# Editing a minibinder against a DUF2293 protein

The target is a DUF2293 domain-containing protein from Pseudomonadota, and the sequence shown may be a single domain of it. Its site consists of two helical stretches and the loop between them, with a mixture of charged and hydrophobic side chains.

Target sequence: MQQGTLFTRRTVERHFRKHQARCPPEYREILIERILAKRWTEASLGKVVGIVASTFARHQLTDYDRLLAISGMARAEARLIVSREVSDILESWRSTALP

The starting binder is a helical miniprotein of 94 residues: SEEEKLEEFFEEEKKEAEKILDEKGFTKEQKKIVVDFFEYVVVKNSGNKEKLQSFKENKLEDFLEKYKKQSEKSKKVFHPLYKDFLEKLKKLKQ

Predicted structure:
Amino acid sequence: MQQGTLFTRRTVERHFRKHQARCPPEYREILIERILAKRWTEASLGKVVGIVASTFARHQLTDYDRLLAISGMARAEARLIVSREVSDILESWRSTALP
Amino acid sequence: SEEEKLEEFFEEEKKEAEKILDEKGFTKEQKKIVVDFFEYVVVKNSGNKEKLQSFKENKLEDFLEKYKKQSEKSKKVFHPLYKDFLEKLKKLKQ
């Protein structure tokens, strides 16, 4: 059975400092803890950060969960509705984001 | 601009949806429930953070409460309108 990668805190912190420097510290800590809590199979750290950050932003920083409460709302539909918001949030966290 | 394009899209879809709902005998309040959903989606996709915050503060809870109180029969009419709107928006953004 294939085992996953358990990233170290030091490695993940370095990644955020280099690539996601504008991520608010309180969010960064939550994201780091979520990354460290799991073994990741066949995924680079960059991919893992992208997955964890987008999932966090969608659920915590948009109204995605409230949209899912609408009767008949598909997850893909709710994701479409909030997609621009999530993209803008993640872009604002990147080290290259303009002031 | 992209915001102007989205506003034109919203107005066209509002007009079409209201016509459909009028033909089916829905009330003014029920039409507003459909139109508020369209507005919310457009505002979320416009990049206009002031409008988004204003909608969240002033309209979102009212919309959710009114939608929740609708019969399942009414929701079965509303959801296809929401779905058609979202599919058209997806194509507009391509």

All structures here are computed, and all outcomes are predictions about the interface rather than measurements. Each trial edits the working design, meaning the best binder so far, and is compared with it.

## 1. Positions 79 and 83

Binder H79 lies against target G72 and hydrogen-bonds to its backbone, while binder K83 grazes target E77. What happens with H to S at position 79 and K to D at position 83?

The variant ranks lower and is dropped. It cannot be placed reliably on the target, so explanations are tentative: serine may be too short to reach the loop, and aspartate may repel target E77.

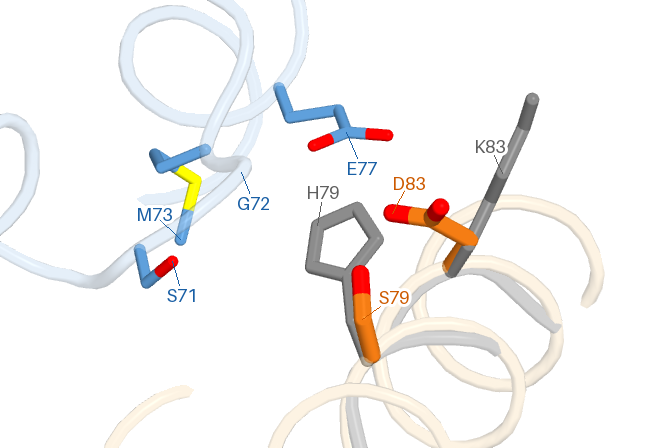
H to S at position 79 and K to D at position 83, overlaid on the earlier pose, with old side chains gray, new ones orange, and target S71, G72, M73 and E77 blue. Each close-up shows one of several predicted models, with close polar atoms joined by dashes; the discussion ignores those that don't recur across predictions.

## 2. Positions 37 and 52

Binder F37 rests on target M73 and I81, and binder L52 on target E85. How does the design fare with F to Q at position 37 and L to M at position 52?

It is predicted to bind worse, and its position on the target is uncertain. Polar glutamine plausibly suits two hydrophobic partners poorly, though methionine may share the blame.

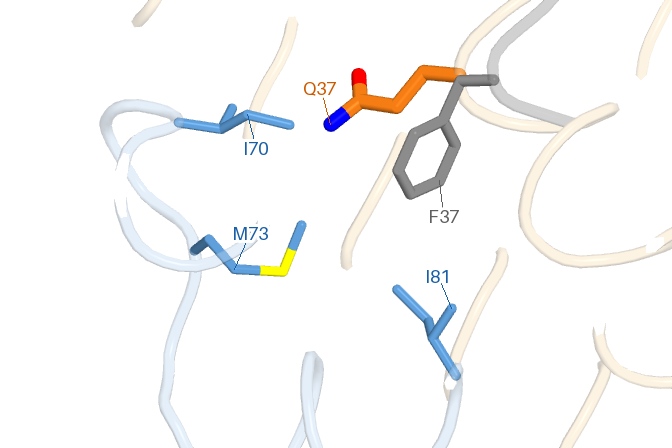
F to Q at position 37, beside target I70, M73 and I81.

## 3. Positions 63 and 72

What about F to H at position 63, where the ring meets target I70, together with E to S at position 72, which only brushes target S71?

The calculation disfavors the pair and yields no dependable arrangement of the complex. Histidine keeps a ring but is more polar, so it may cover an isoleucine less well.

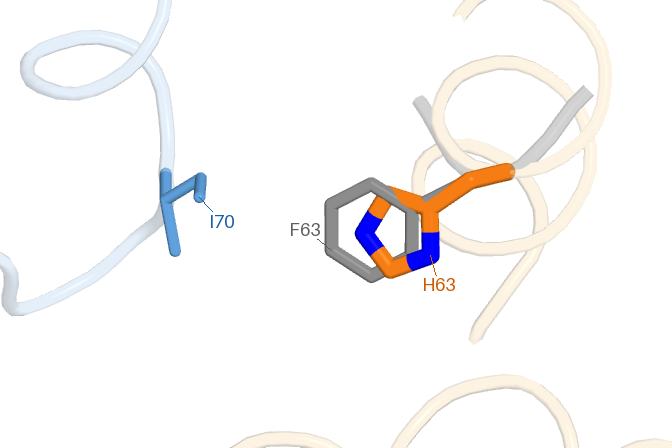
F to H at position 63, overlaid on the earlier pose near target I70.

## 4. Positions 37 and 67

Binder Y67 contacts target I70 and S71, with a hydrogen bond to the serine's backbone, and binder F37 covers target M73 and I81. What follows from F to N at position 37 and Y to L at position 67?

A weaker binder is expected. The new contacts cannot be trusted, but removing two aromatic rings probably leaves the target's hydrophobic residues less covered.

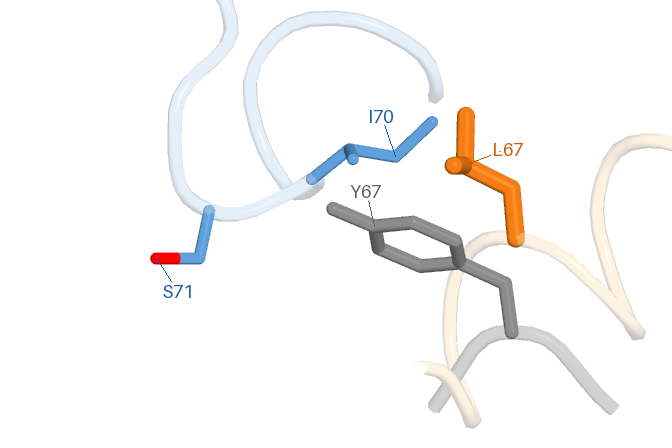
Y to L at position 67, with target I70 and S71.

## 5. Positions 52 and 67

Binder L52 leans on target E85, and binder Y67 on target I70 and S71. Where do L to Y at position 52 and Y to F at position 67 leave the design?

It ranks lower, without a reliable pose. Tyrosine might fit badly in the leucine's space, and phenylalanine lacks a hydrogen-bonding hydroxyl. This trial cannot separate the two effects.

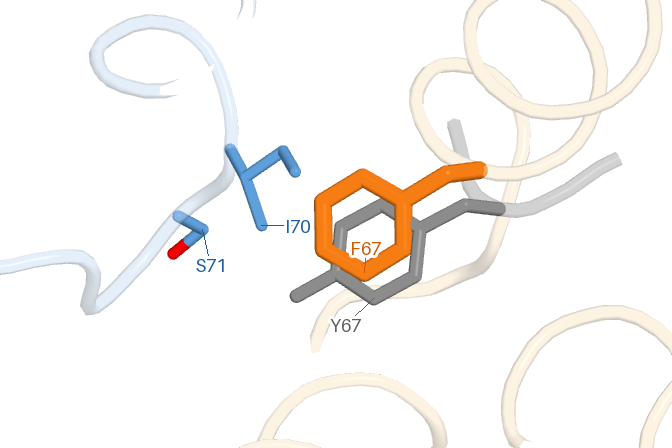
Y to F at position 67, with target I70 and S71.

## 6. Positions 41 and 86

Binder V41 and L86 both touch target I81, and the leucine also meets target E77. What comes of V to L at position 41 and L to K at position 86?

Predicted binding worsens, so the starting sequence remains the working design. No clear placement emerges. Lysine could pair with target E77, but its charge may be costly beside target I81, and the larger residue at 41 may crowd that spot.

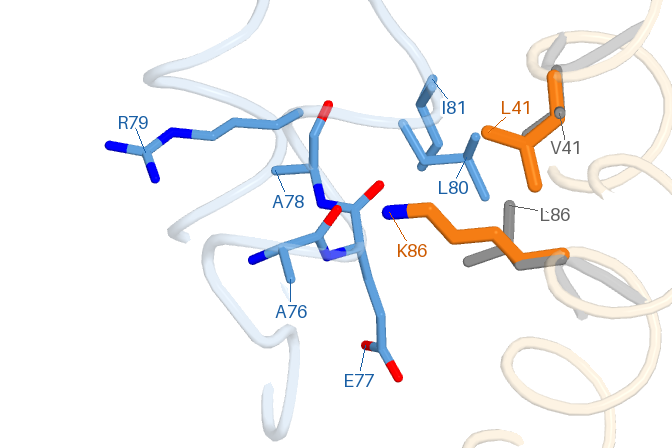
V to L at position 41 and L to K at position 86, overlaid on the earlier pose near target E77, L80 and I81.

## 7. Positions 44 and 74

Binder K44 forms salt bridges with target D63 and E85 and lies against target I81. Binder S74 has no consistent partner. What do K to A at position 44 and S to D at position 74 do?

The variant is predicted to bind far better and becomes the working design. Binder A44 only skims target I81 and R84, and binder D74 makes no lasting contact. Binder L60 now meets target D63, while hydrogen bonds from binder Y40 to target D63 and from binder N45 to target R84 disappear.

These contacts hardly explain so large a gain. Perhaps lysine is costly to accommodate here and alanine lets the helices settle, but neither edit is tested alone.

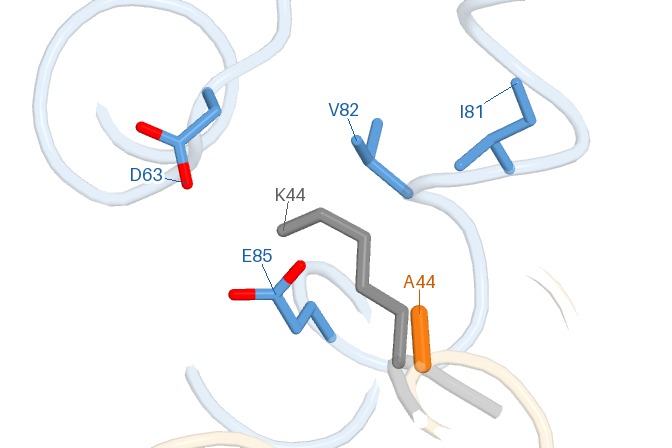
K to A at position 44, among target D63, I81, V82 and E85.

## 8. Positions 40 and 63

Binder Y40 now sits on target L67 and I81, and binder F63 on target I70. How does the interface respond to Y to V at position 40 and F to V at position 63?

This pair is disfavored by the calculation. Neither valine keeps a hold on the target, and binder F37 loses target M73. Valine is hydrophobic but apparently lacks the reach of the rings.

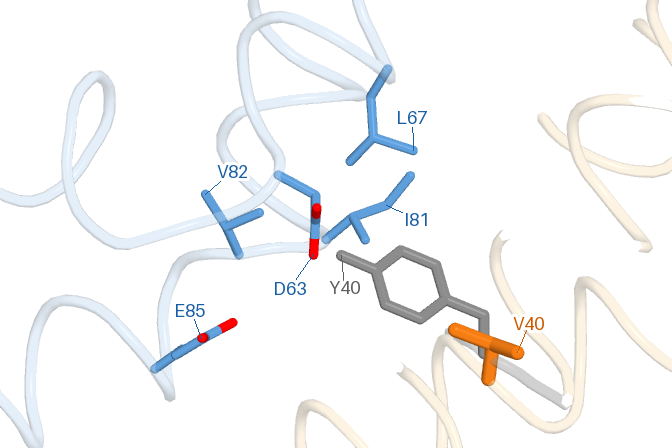
Y to V at position 40, near target D63, L67, I81 and E85.

## 9. Positions 61 and 67

Binder E61 forms a salt bridge with target R66, while binder Y67 touches target I70 and bonds to the backbone of target S71. What is the effect of E to K at position 61 and Y to F at position 67?

The ranking is about the same, and the working design stays. Binder K61 barely reaches target R66, and binder F67 still covers target I70. Both lost polar links seem dispensable, perhaps because water competes for them.

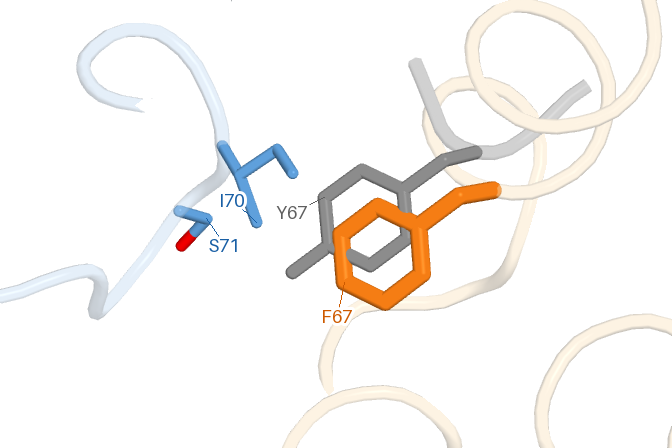
Y to F at position 67, facing target I70 and S71.

## 10. Positions 37 and 83

Binder F37 spans target M73 and I81, and binder K83 lightly touches target E77. What should we expect from F to I at position 37 and K to L at position 83?

The prediction is a weaker binder. Binder I37 merely grazes target M73. Yet contacts appear: binder L83 and H79 engage target E77, binder Y82 meets target M73, and binder N45 regains its bond to target R84. These additions may fail to repay the loss of a broad ring across the hydrophobic patch.

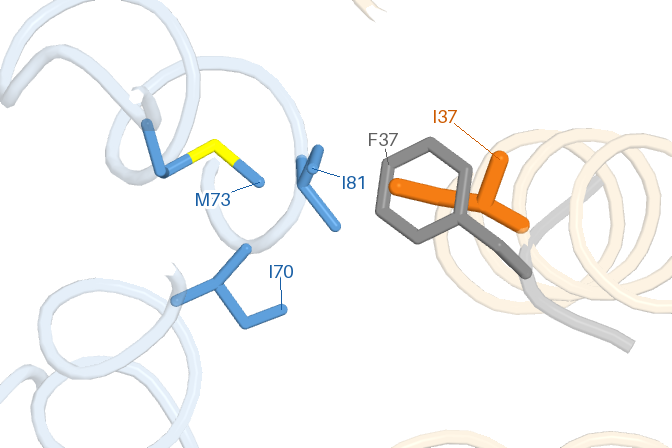
F to I at position 37, beside target I70, M73 and I81.

## 11. Positions 39 and 56

Binder K56 forms salt bridges with target D63 and E85, whereas binder E39 has no regular target contact. How do E to R at position 39 and K to R at position 56 compare?

They rank higher, and both enter the working design. Binder R56 keeps both bridges and also lies against target D63. Binder Y40 now rests on that aspartate and hydrogen-bonds to it, and binder L60 reaches target R66. Arginine's broad, flat head may serve the two acids better than lysine's compact tip. Binder R39 finds no steady partner, though an indirect contribution is possible.

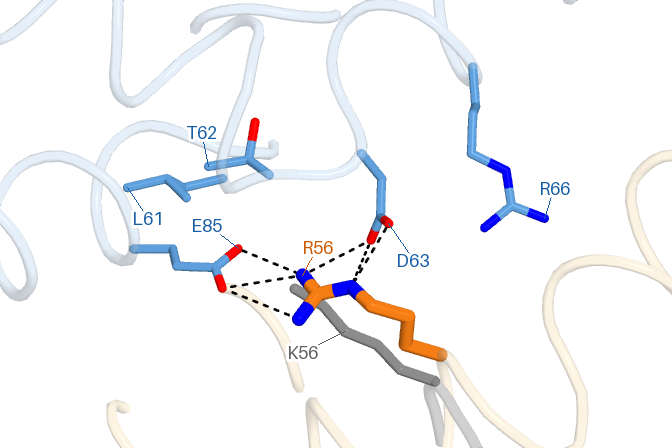
K to R at position 56, with target T62, D63, R66 and E85.

## 12. Positions 44 and 56

Binder A44 skims target I81, R84 and E85, while binder R56 bridges target D63 and E85. What happens with A to K at position 44 and R to K at position 56?

The variant is predicted to bind far worse. Binder K44 pairs with both acids, and binder K56 loses steady contact. Binder F37, Y40 and Y67 also give up contacts, although binder Y82 and K83 gain some. As in trial 7, lysine at 44 accompanies the poorer design, which suggests that its salt bridges come at a cost to the overall fit. Losing the arginine may hurt too.

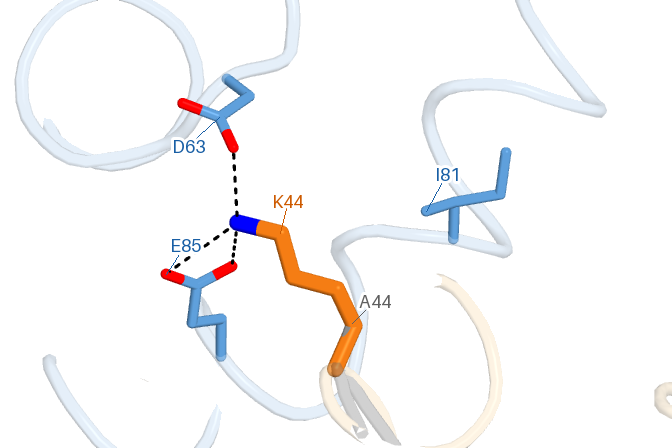
A to K at position 44, among target D63, I81 and E85.

## 13. Positions 47 and 63

Binder G47, in a loop, brushes target R84 and D88, and binder F63 rests on target I70. What changes with G to Q at position 47 and F to W at position 63?

Predicted binding holds about level, and neither edit is kept. Binder W63 stays on target I70, and binder Q47 grazes target R84. Binder K49 and E61 settle against target D88 and R66 respectively, while binder Y67 loses its hydrogen bond. Position 63 seems to have room for a larger ring.

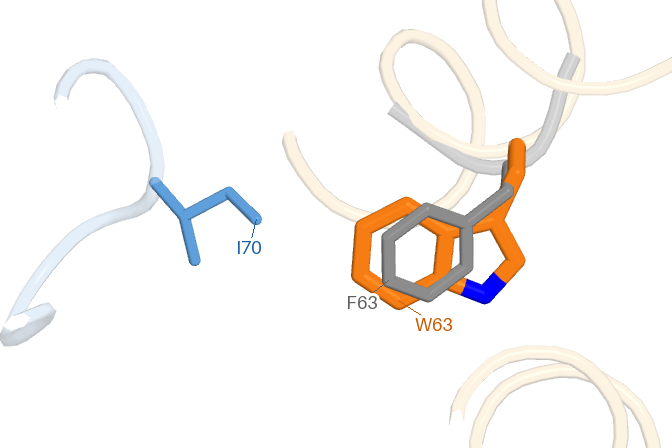
F to W at position 63, next to target I70.

## 14. Positions 56 and 67

Binder R56 pairs with target D63 and E85, and binder Y67 engages target I70 and S71. How does the calculation judge R to I at position 56 and Y to A at position 67?

It disfavors them. Isoleucine scarcely touches target D63, and alanine scarcely touches target I70. Binder Y40 also lets go of target D63, and binder L60 of target R66. Leaving the acids without a positive partner is a likely cost, as is uncovering the loop.

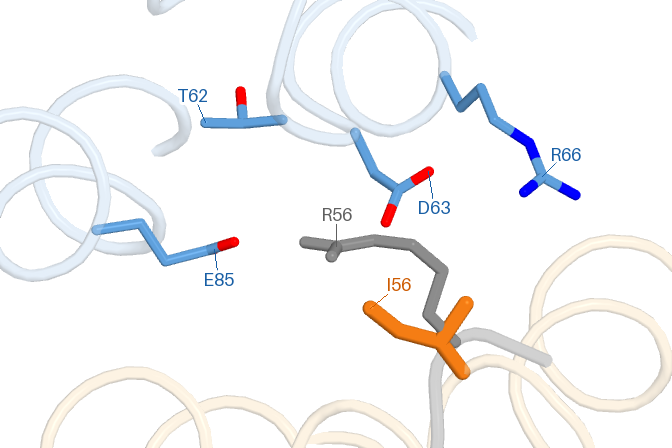
R to I at position 56, with target T62, D63, R66 and E85.

## 15. Positions 37 and 67

Binder F37 lies across target M73 and I81, and binder Y67 meets target I70 and the backbone of S71. What results from F to W at position 37 and Y to F at position 67?

The two designs rank about equally, so the working design stands. Binder W37 reaches target L67 and I70 as well as M73 and I81. Binder F67 keeps target I70, but binder F63 loses it. Tryptophan may simply redistribute the coverage among the rings.

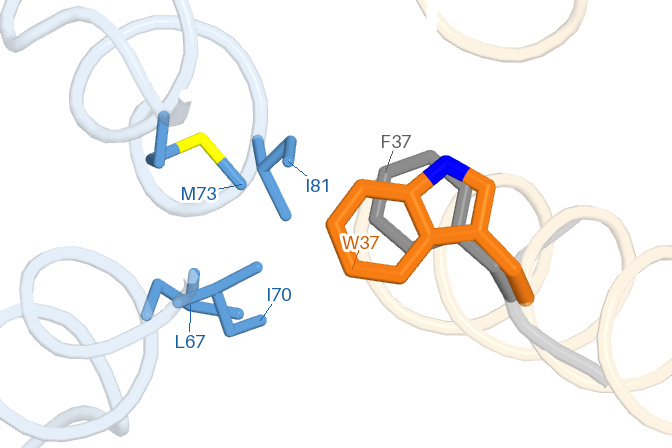
F to W at position 37, amid target L67, I70, M73 and I81.

## 16. Positions 52 and 64

Binder L52 touches target E85, and binder L64 lies along target R66 and I70. What do we get from L to Y at position 52 and L to E at position 64?

A far weaker binder is expected, even though binder Y52 hydrogen-bonds to target E85 and binder E64 forms a salt bridge with target R66. Position 64 loses target I70, binder Y40 no longer rests on target D63, and binder Y67 loses its hydrogen bond. The new polar pairs probably cannot repay the lost packing and the cost of shedding water.

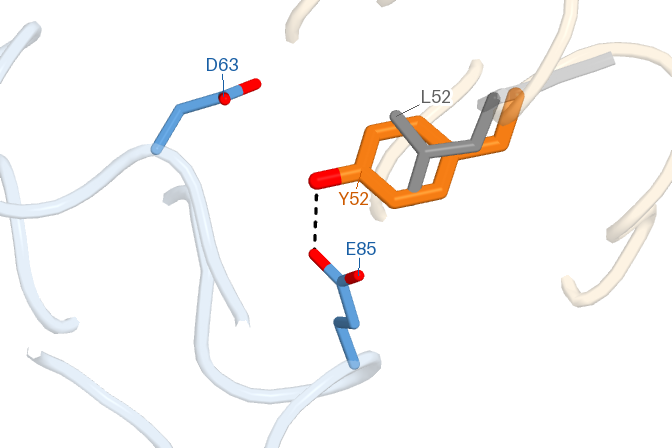
L to Y at position 52, near target D63 and E85.

## 17. Positions 75 and 93

Binder K75 just reaches target S71, and binder K93 just reaches target S83 and R84. Where do K to I at position 75 and K to M at position 93 lead?

The ranking is essentially unchanged, and the edits are set aside. Binder I75 settles on target S71, binder M93 has no steady partner, and binder Y67 loses its bond to target S71. Small gains and losses at the rim may cancel.

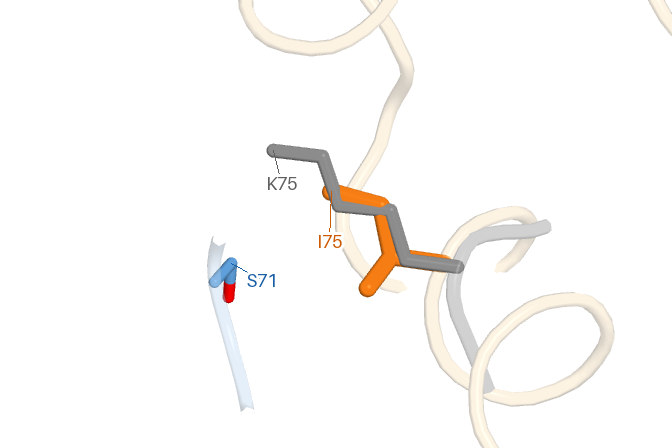
K to I at position 75, beside target S71.

## 18. Positions 60 and 75

Binder L60 lies against target D63 and R66, and binder K75 brushes target S71. How do L to R at position 60 and K to M at position 75 fare?

They rank lower. Binder R60 forms a salt bridge with target D63 but also sits near the positive target R66, and binder M75 only grazes the loop. Binder F37, R56 and F63 all lose packing contacts. Repulsion and crowding plausibly outweigh the new bridge.

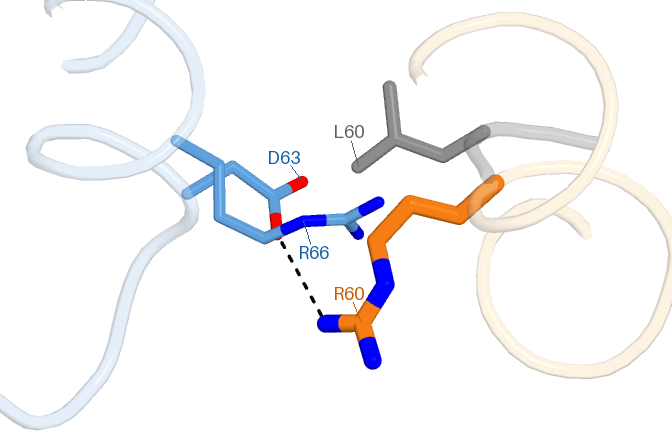
L to R at position 60, with target D63 and R66.

## The resulting design

The best design overall comes from trial 11: SEEEKLEEFFEEEKKEAEKILDEKGFTKEQKKIVVDFFRYVVVANSGNKEKLQSFRENKLEDFLEKYKKQSEKDKKVFHPLYKDFLEKLKKLKQ

It carries E to R at position 39, K to A at position 44, K to R at position 56 and S to D at position 74. It is predicted to bind far better than the start, and its interface is modelled with confidence.

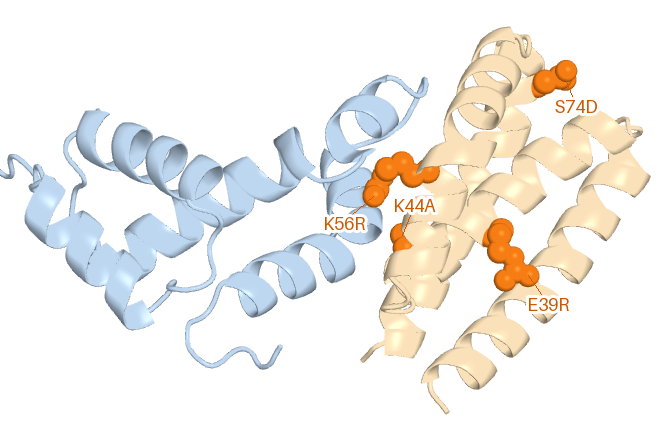
The whole final complex, with the target pale blue, the binder pale orange, and side chains that differ from the start as orange spheres.

## What this target wants from a binder

Because the edits come in pairs, preferences at single positions are inferences. Over the target's hydrophobic L67, I70, M73 and I81, the predictions favor aromatic rings: F or W at binder positions 37 and 63, Y at 40, and Y or F at 67. Variants with smaller or more polar residues there all rank lower. Binder V41 and L86 complete the cover of target I81, and binder H79 holds the loop at target G72.

At the target's acidic D63 and E85, the favored arrangement is arginine at binder position 56, a small alanine at 44, and leucines at 52, 60 and 64 packing on and near the acids.

The predictions argue against lysine at 44, against shrinking the rings, and against trading the interface leucines for charged or bulky polar residues, even when that adds a salt bridge or a hydrogen bond.